# Side-chain changes in a minibinder against a Chitinophaga DnaA-like protein

The target was a DnaA-like protein from Chitinophaga, possibly a single domain of it.

Target sequence: MRKKIIFPCSRYPRLSEELMTRICSALQLRIEVLISGRNSKEVACARQVICHLFCSFSDLSFGQIGTLIGRSRPAVYYNNSEAIKHLQTKDQLFVNYWLKSIRIILKSMDELPLEMFEKKQYIRCK

Starting minibinder: NRARRMLRNGIAALKEAKSFSSDPERRAEIQKMIDRAEEIAENGTPEAMKESFNDIERFFERLDQ

All structures and binding effects described here were computed, and none was measured.

## Helix 1 opposite the target's Trp98

Entry for the E16D variant of this binder. Predicted verdict: greatly impaired binding. In the starting design, Glu16 on binder helix 1 hydrogen-bonded to the target's His52 and Trp98 and lay against the tryptophan. Aspartate, one carbon shorter, still touched Trp98 but made neither bond, and the binder's Lys50 lost its salt bridge to the target's Asp110. With the charge unchanged, reach seemed the likely problem.

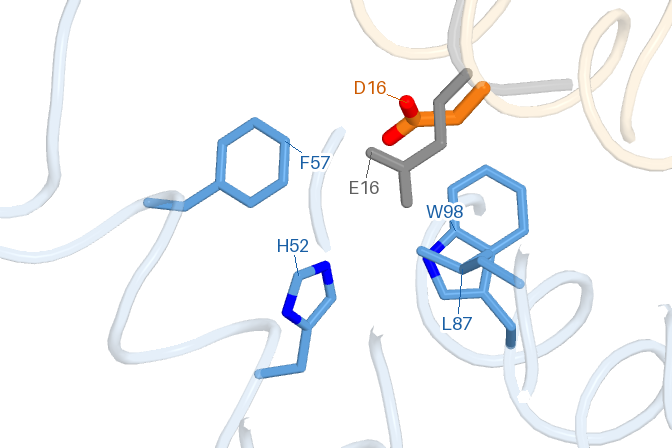
E16D beside the target's His52, Phe57, Leu87 and Trp98, with the old side chain gray, the new one orange and target residues blue. These views use one predicted model apiece and draw its polar contacts as dashes; the description keeps to bonds found in a majority of the models.

Checked E16M in silico; it looked like a downgrade. Methionine was long enough to rest against the target's Phe57 and Trp98, but it had no carboxylate to accept the hydrogen bonds. This suggested that the site rewarded a polar tip as well as length. Glu16 stayed.

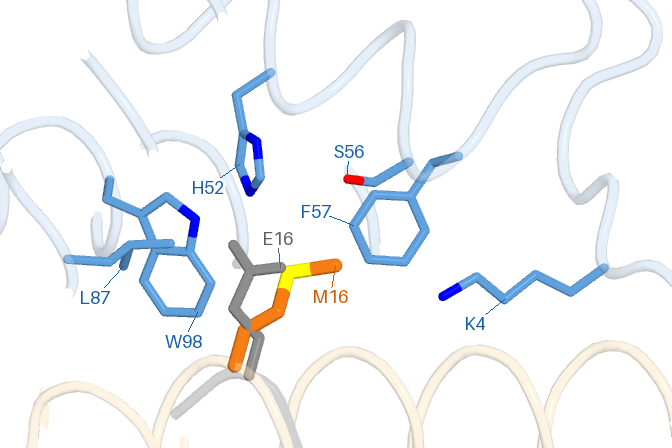
E16M among the target's His52, Ser56, Phe57, Leu87 and Trp98.

## Helix 3 and the target's lysines and arginines

Summary line: E61L with D64Y. Predicted direction of binding: sharply downward. On binder helix 3, Glu61 had touched the target's Arg103, while Asp64 had formed salt bridges with both Lys100 and Arg103. The variant could not be placed reliably on the target, so its contacts were unknown. Removing two acids from opposite a positive patch was a plausible cause.

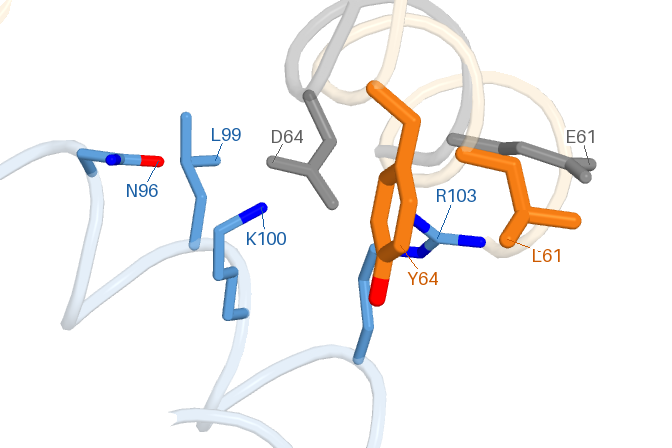
E61L and D64Y, laid onto the earlier design's pose, near the target's Leu99, Lys100 and Arg103.

N9V together with E57W was expected to weaken binding. Valine, on helix 1, kept the asparagine's contact with the target's Ile6 and added Met109. Tryptophan replaced an acid that had sat near the target's negative Asp110, and it leaned on Leu106 and Lys107. Farther along helix 3, however, Glu61 left the target's Arg103 and Asp64 lost its bridge to Lys100, which may have outweighed the gains.

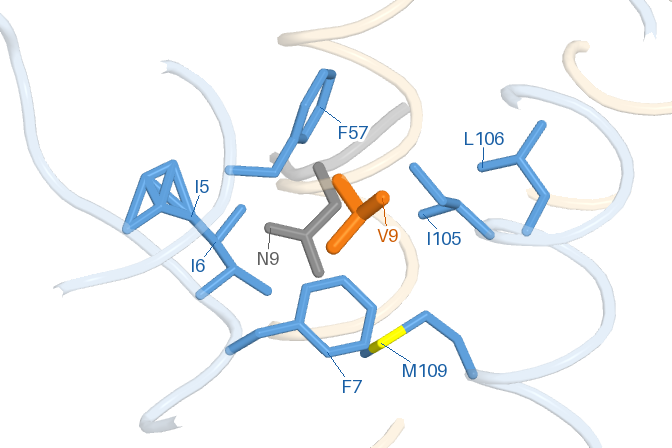
N9V near the target's Ile6, Phe57 and Met109.

## Position 20 and the hydrophobic middle

In silico, the affinity of the N9Q, F20M, S22R variant declined relative to the best design so far, still the starting one. Gln9 hydrogen-bonded to the backbone of the target's Lys4 and added contacts with Phe57 and Met109. Met20 met the same target residues as the phenylalanine had: Leu87, Val95 and Trp98. Arg22, in a binder loop, bonded to the backbone of the target's Thr89 but brought positive charge beside Lys90. That repulsion may have hurt, though no change was isolated.

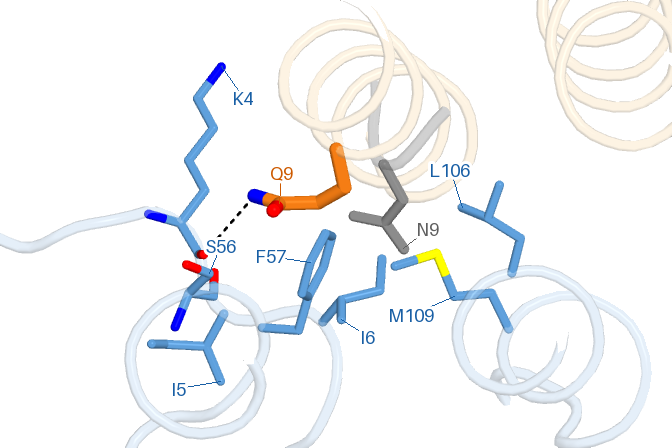
N9Q near the target's Lys4, Ile6, Phe57 and Met109.

Against the best design so far, the F20Y, F53Q, E61K variant lost heavily on predicted affinity. No dependable pose emerged. The changes had added a hydroxyl to a ring in a hydrophobic site, removed the ring that covered the target's Leu106, and put a positive charge where the binder met the target's Arg103. Any of these could have contributed.

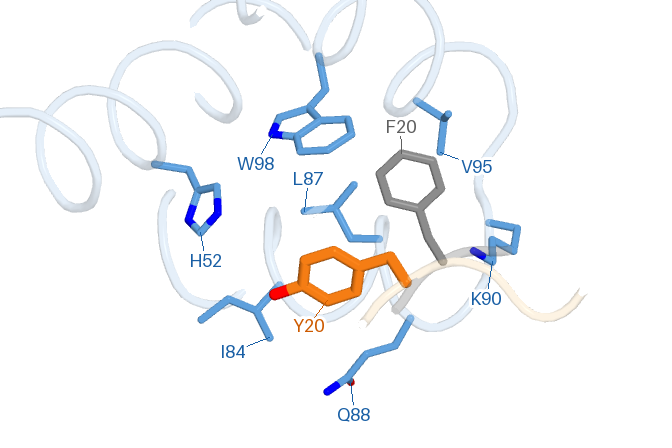
F20Y with the target's Leu87, Val95 and Trp98.

Entry for the variant combining F20Y and L63Y. Predicted verdict: impaired binder. Tyr63 touched the target's Leu99, as the leucine had. Tyr20 kept the target's Leu87 but traded Val95 and Trp98 for Gln88 and a backbone hydrogen bond to Lys90. The hydroxyl may have steered the ring out of its hydrophobic site.

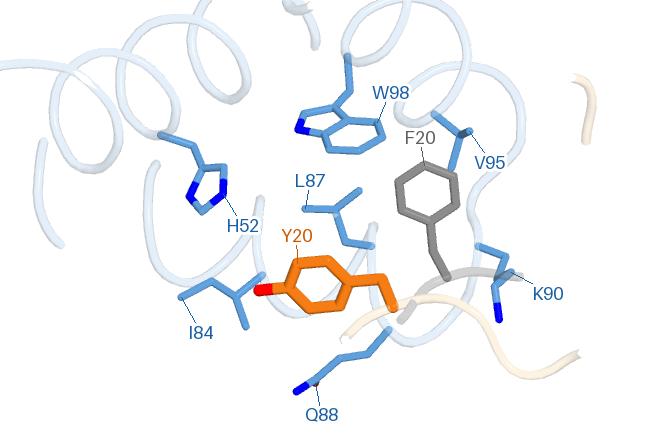
F20Y with the target's Leu87, Gln88, Lys90, Val95 and Trp98.

Checked S22K with F60I in silico; it looked like a wash. Lys22 rested against the target's Lys90, which serine had only grazed. Phe60, on helix 3, had spanned the target's Trp98, Leu99, Ile102 and Leu106, whereas the smaller isoleucine reached only Arg103. The contacts did not explain why this cost so little. Neither change was kept.

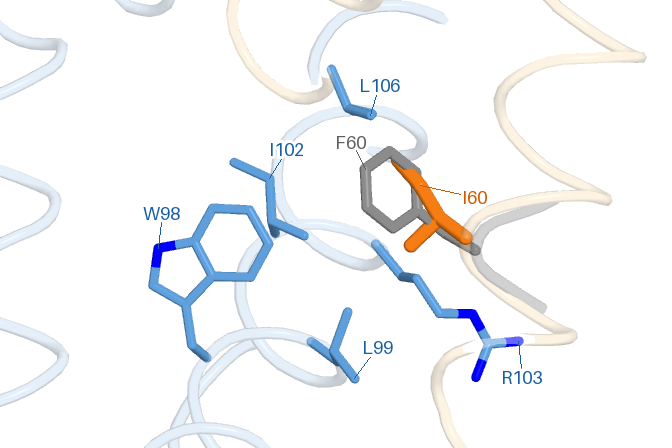
F60I facing the target's Trp98, Leu99, Ile102, Arg103 and Leu106.

Summary line: M6H, F20M and E57D. Predicted direction of binding: steeply downward. The binder's Met6 and Glu57 had both been near the target's Asp110, and Phe20 had been in the hydrophobic site by Trp98. The variant's position on the target was too uncertain to give contacts, leaving the cause unresolved.

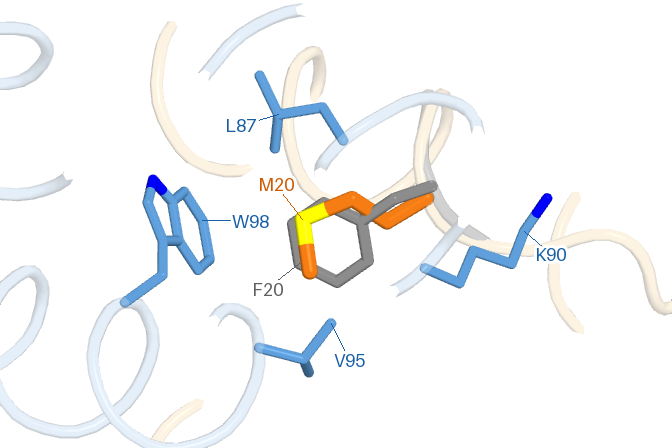
F20M near the target's Leu87, Lys90, Val95 and Trp98.

## Along helix 1, from its first turn to the loop

R2P was expected to improve binding. The binder's Arg2 had hydrogen-bonded to the backbone of the target's Met109, Asp110 and Leu112; proline gave this up and settled against Leu114. Elsewhere, the binder's Asn9 gained contact with the target's Phe57, Phe53 with Met109, and Ser22 formed a hydrogen bond to Lys90. Proline is well tolerated in a helix's first turn, and replacing a long, flexible side chain may have let the binder sit more snugly. R2P was carried forward.

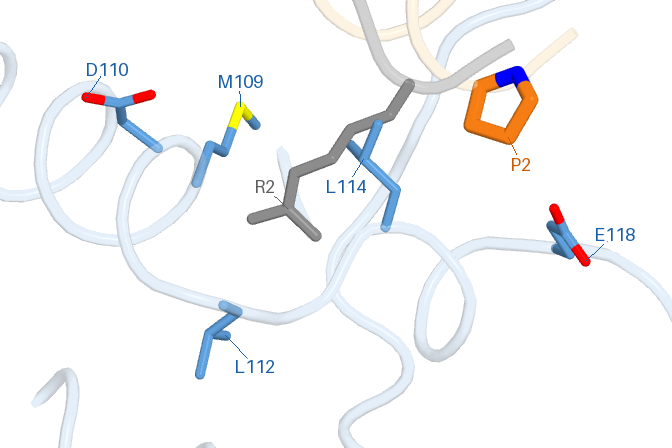
R2P near the target's Met109, Asp110, Leu112 and Leu114.

In silico, the affinity of the R5A, K15Q, E16D variant fell below that of the best design so far. Ala5 kept contact with the target's Ile5 but no longer reached Lys4, and position 15 made no consistent contact either way. Asp16 lost the hydrogen bond to the target's His52 and the contact with Leu87, again suggesting too short a side chain.

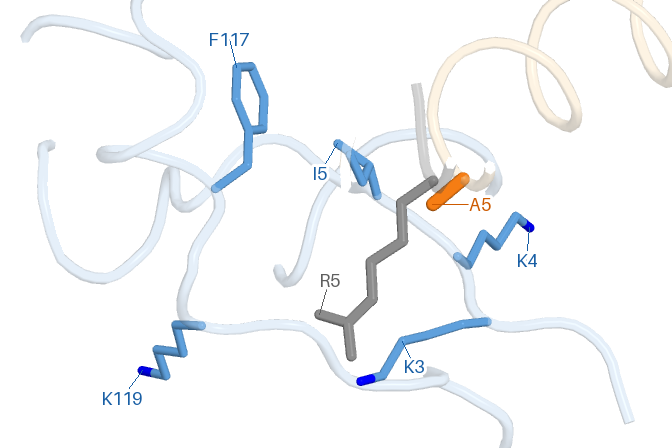
R5A near the target's Lys4, Ile5, Phe117 and Lys119.

Against the best design so far, the S19I, F20M, N54R variant won on predicted affinity. Ile19 made a backbone hydrogen bond with the target's Lys90, which serine had hardly touched. Flexible Met20 kept the target's Leu87, Val95 and Trp98 and exchanged Leu99 for Phe94. On helix 3, Arg54 formed a salt bridge with the target's Asp110, which asparagine had only brushed. All three changes were carried forward, with the credit undivided; F20M had also appeared in variants predicted to be weaker.

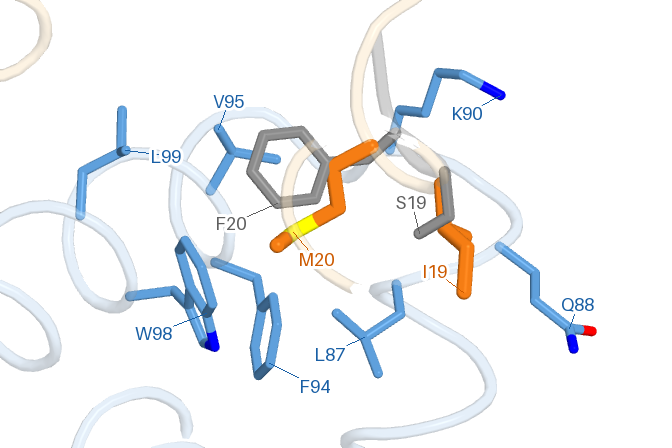
S19I and F20M near the target's Leu87, Lys90, Phe94, Val95 and Trp98.

Entry for the N1S, N9V variant. Predicted verdict: improved binder. Position 1 stayed clear of the target before and after. Val9 lost the target's Ile6 but kept Phe57 and Met109, nonpolar neighbours that plausibly suited it better than they had the asparagine's amide. N9V had earlier fared worse alongside E57W, so its benefit may have depended on context. Both changes were kept.

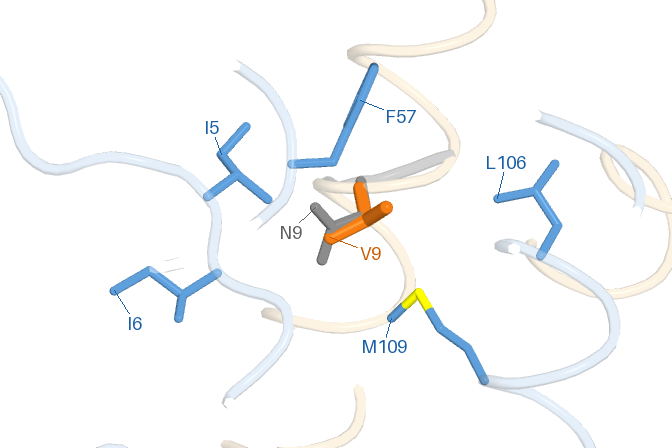
N9V among the target's Ile6, Phe57, Leu106 and Met109.

Checked R8L with A13V in silico; it looked like an even trade. Position 8 made no lasting contact as either residue. Ala13 had touched only the target's Ile102, and valine added Phe57, Trp98 and Leu106, although the binder's Ala12 lost Phe57. The extra contact brought no evident gain, and the changes were dropped.

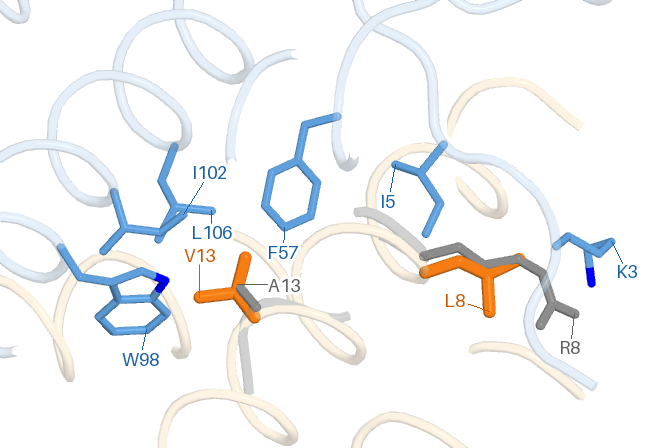
R8L and A13V with the target's Ile5, Phe57, Trp98, Ile102 and Leu106.

## The target's Asp110 and the flanking patches

Summary line: R54K. Predicted direction of binding: essentially none. Lysine preserved both the contact and the salt bridge with the target's Asp110, suggesting that either long, positive side chain could serve. Arg54 was retained.

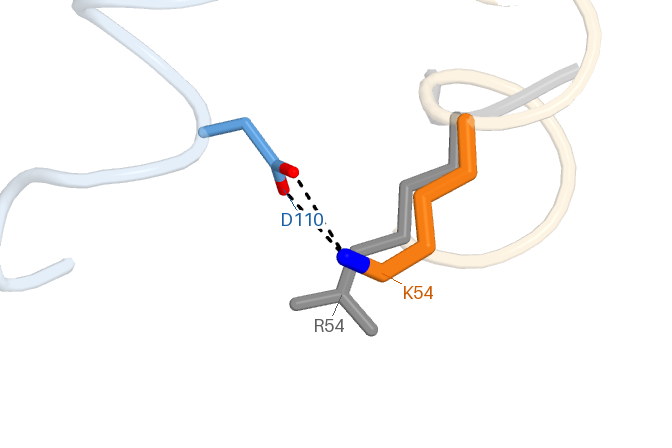
R54K opposite the target's Asp110.

R5H, G10H and F53K together were expected to weaken binding. The binder's Arg5 had by now been hydrogen-bonding to the backbone of the target's Phe117, and histidine made no stable contact. His10 pressed against the target's Leu106, which glycine had scarcely met. Lys53 bridged to the target's Asp110 but gave up the phenylalanine's cover of Leu106 and Met109, while the binder's Pro2 came away from Leu114 and Phe117. The new salt bridge apparently did not repay these losses.

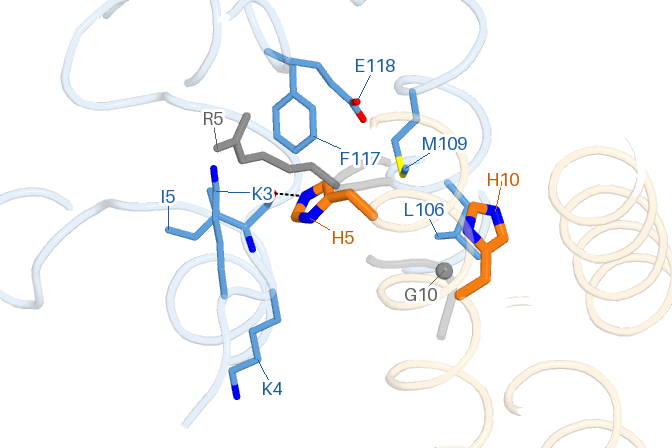
R5H and G10H with the target's Lys4, Leu106, Met109 and Phe117.

In silico, the affinity of the E16D, E61I variant dropped far below that of the best design so far. This time Asp16 did hydrogen-bond to the target's His52 and Trp98, but it no longer nestled against His52 or Phe57. Ile61 lost the target's Arg103, and the binder's Ile19 and Ser22 lost their contacts with Lys90. Keeping the hydrogen bonds was not enough; the shorter acid may have formed them at the expense of the surrounding fit.

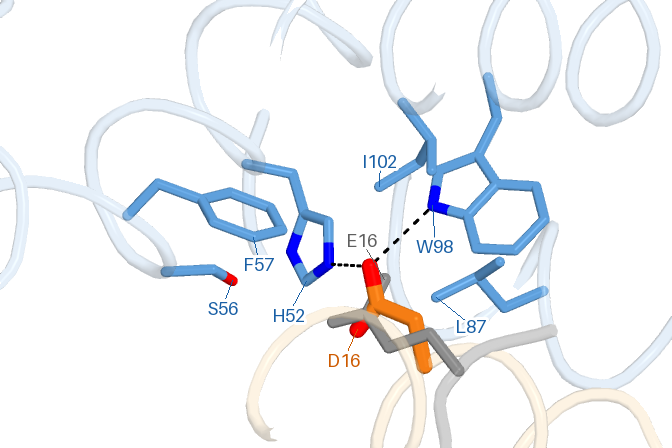
E16D with the target's His52, Phe57, Leu87 and Trp98.

Against the best design so far, the R54Q, E57H, F60Y variant lost by a wide margin on predicted affinity. Gln54 reduced the salt bridge with the target's Asp110 to a hydrogen bond, and His57 touched Leu106 and Lys107. Tyr60 kept the phenylalanine's contacts and added a backbone hydrogen bond with the target's Arg103. The binder's Glu61 lost Arg103, however, and Asp64 lost Leu99 and its bridge to Lys100. Weaker charge pairing along helix 3 was a possible explanation.

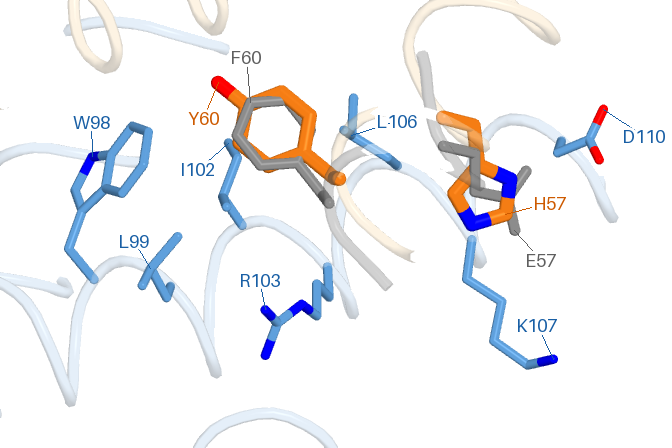
E57H and F60Y near the target's Trp98, Leu99, Ile102, Arg103, Leu106 and Lys107.

## What this target wants from a binder

The best design overall carried N1S, R2P, N9V, S19I, F20M and N54R. It was predicted to bind far better than the starting design, and its interface was modelled with confidence.

Final minibinder: SPARRMLRVGIAALKEAKIMSSDPERRAEIQKMIDRAEEIAENGTPEAMKESFRDIERFFERLDQ

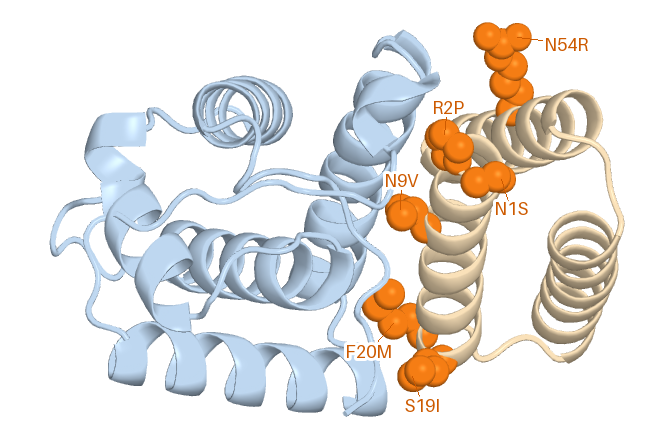
The whole final complex, with the target pale blue, the binder pale orange and the side chains that differ from the start as orange spheres.

On helix 1, the predictions favored glutamate at position 16, with the length and polar tip to engage the target's His52 and Trp98. Nonpolar side chains suited the sites on either side: Met20 against the target's Leu87, Phe94, Val95 and Trp98, Val9 against Phe57 and Met109, and Pro2 against Leu114 and Phe117. Only the proline's gain was isolated.

On helix 3, the predictions favored hydrophobic cover flanked by complementary charges. Phe53 covered the target's Leu106 and Met109, and Phe60 spanned Trp98, Leu99, Ile102 and Leu106, although a variant with isoleucine there fared about as well. Arginine or lysine at position 54 paired with the target's Asp110, while Glu61 and Asp64 faced its positive patch of Lys100 and Arg103.

The predictions argued most directly against aspartate or methionine at position 16. On evidence from combined changes only, they also disfavored tyrosine at 20, polar residues at 53, and replacing the acids at 61 and 64. Extra contacts did not reliably help, and often came with losses elsewhere in the interface.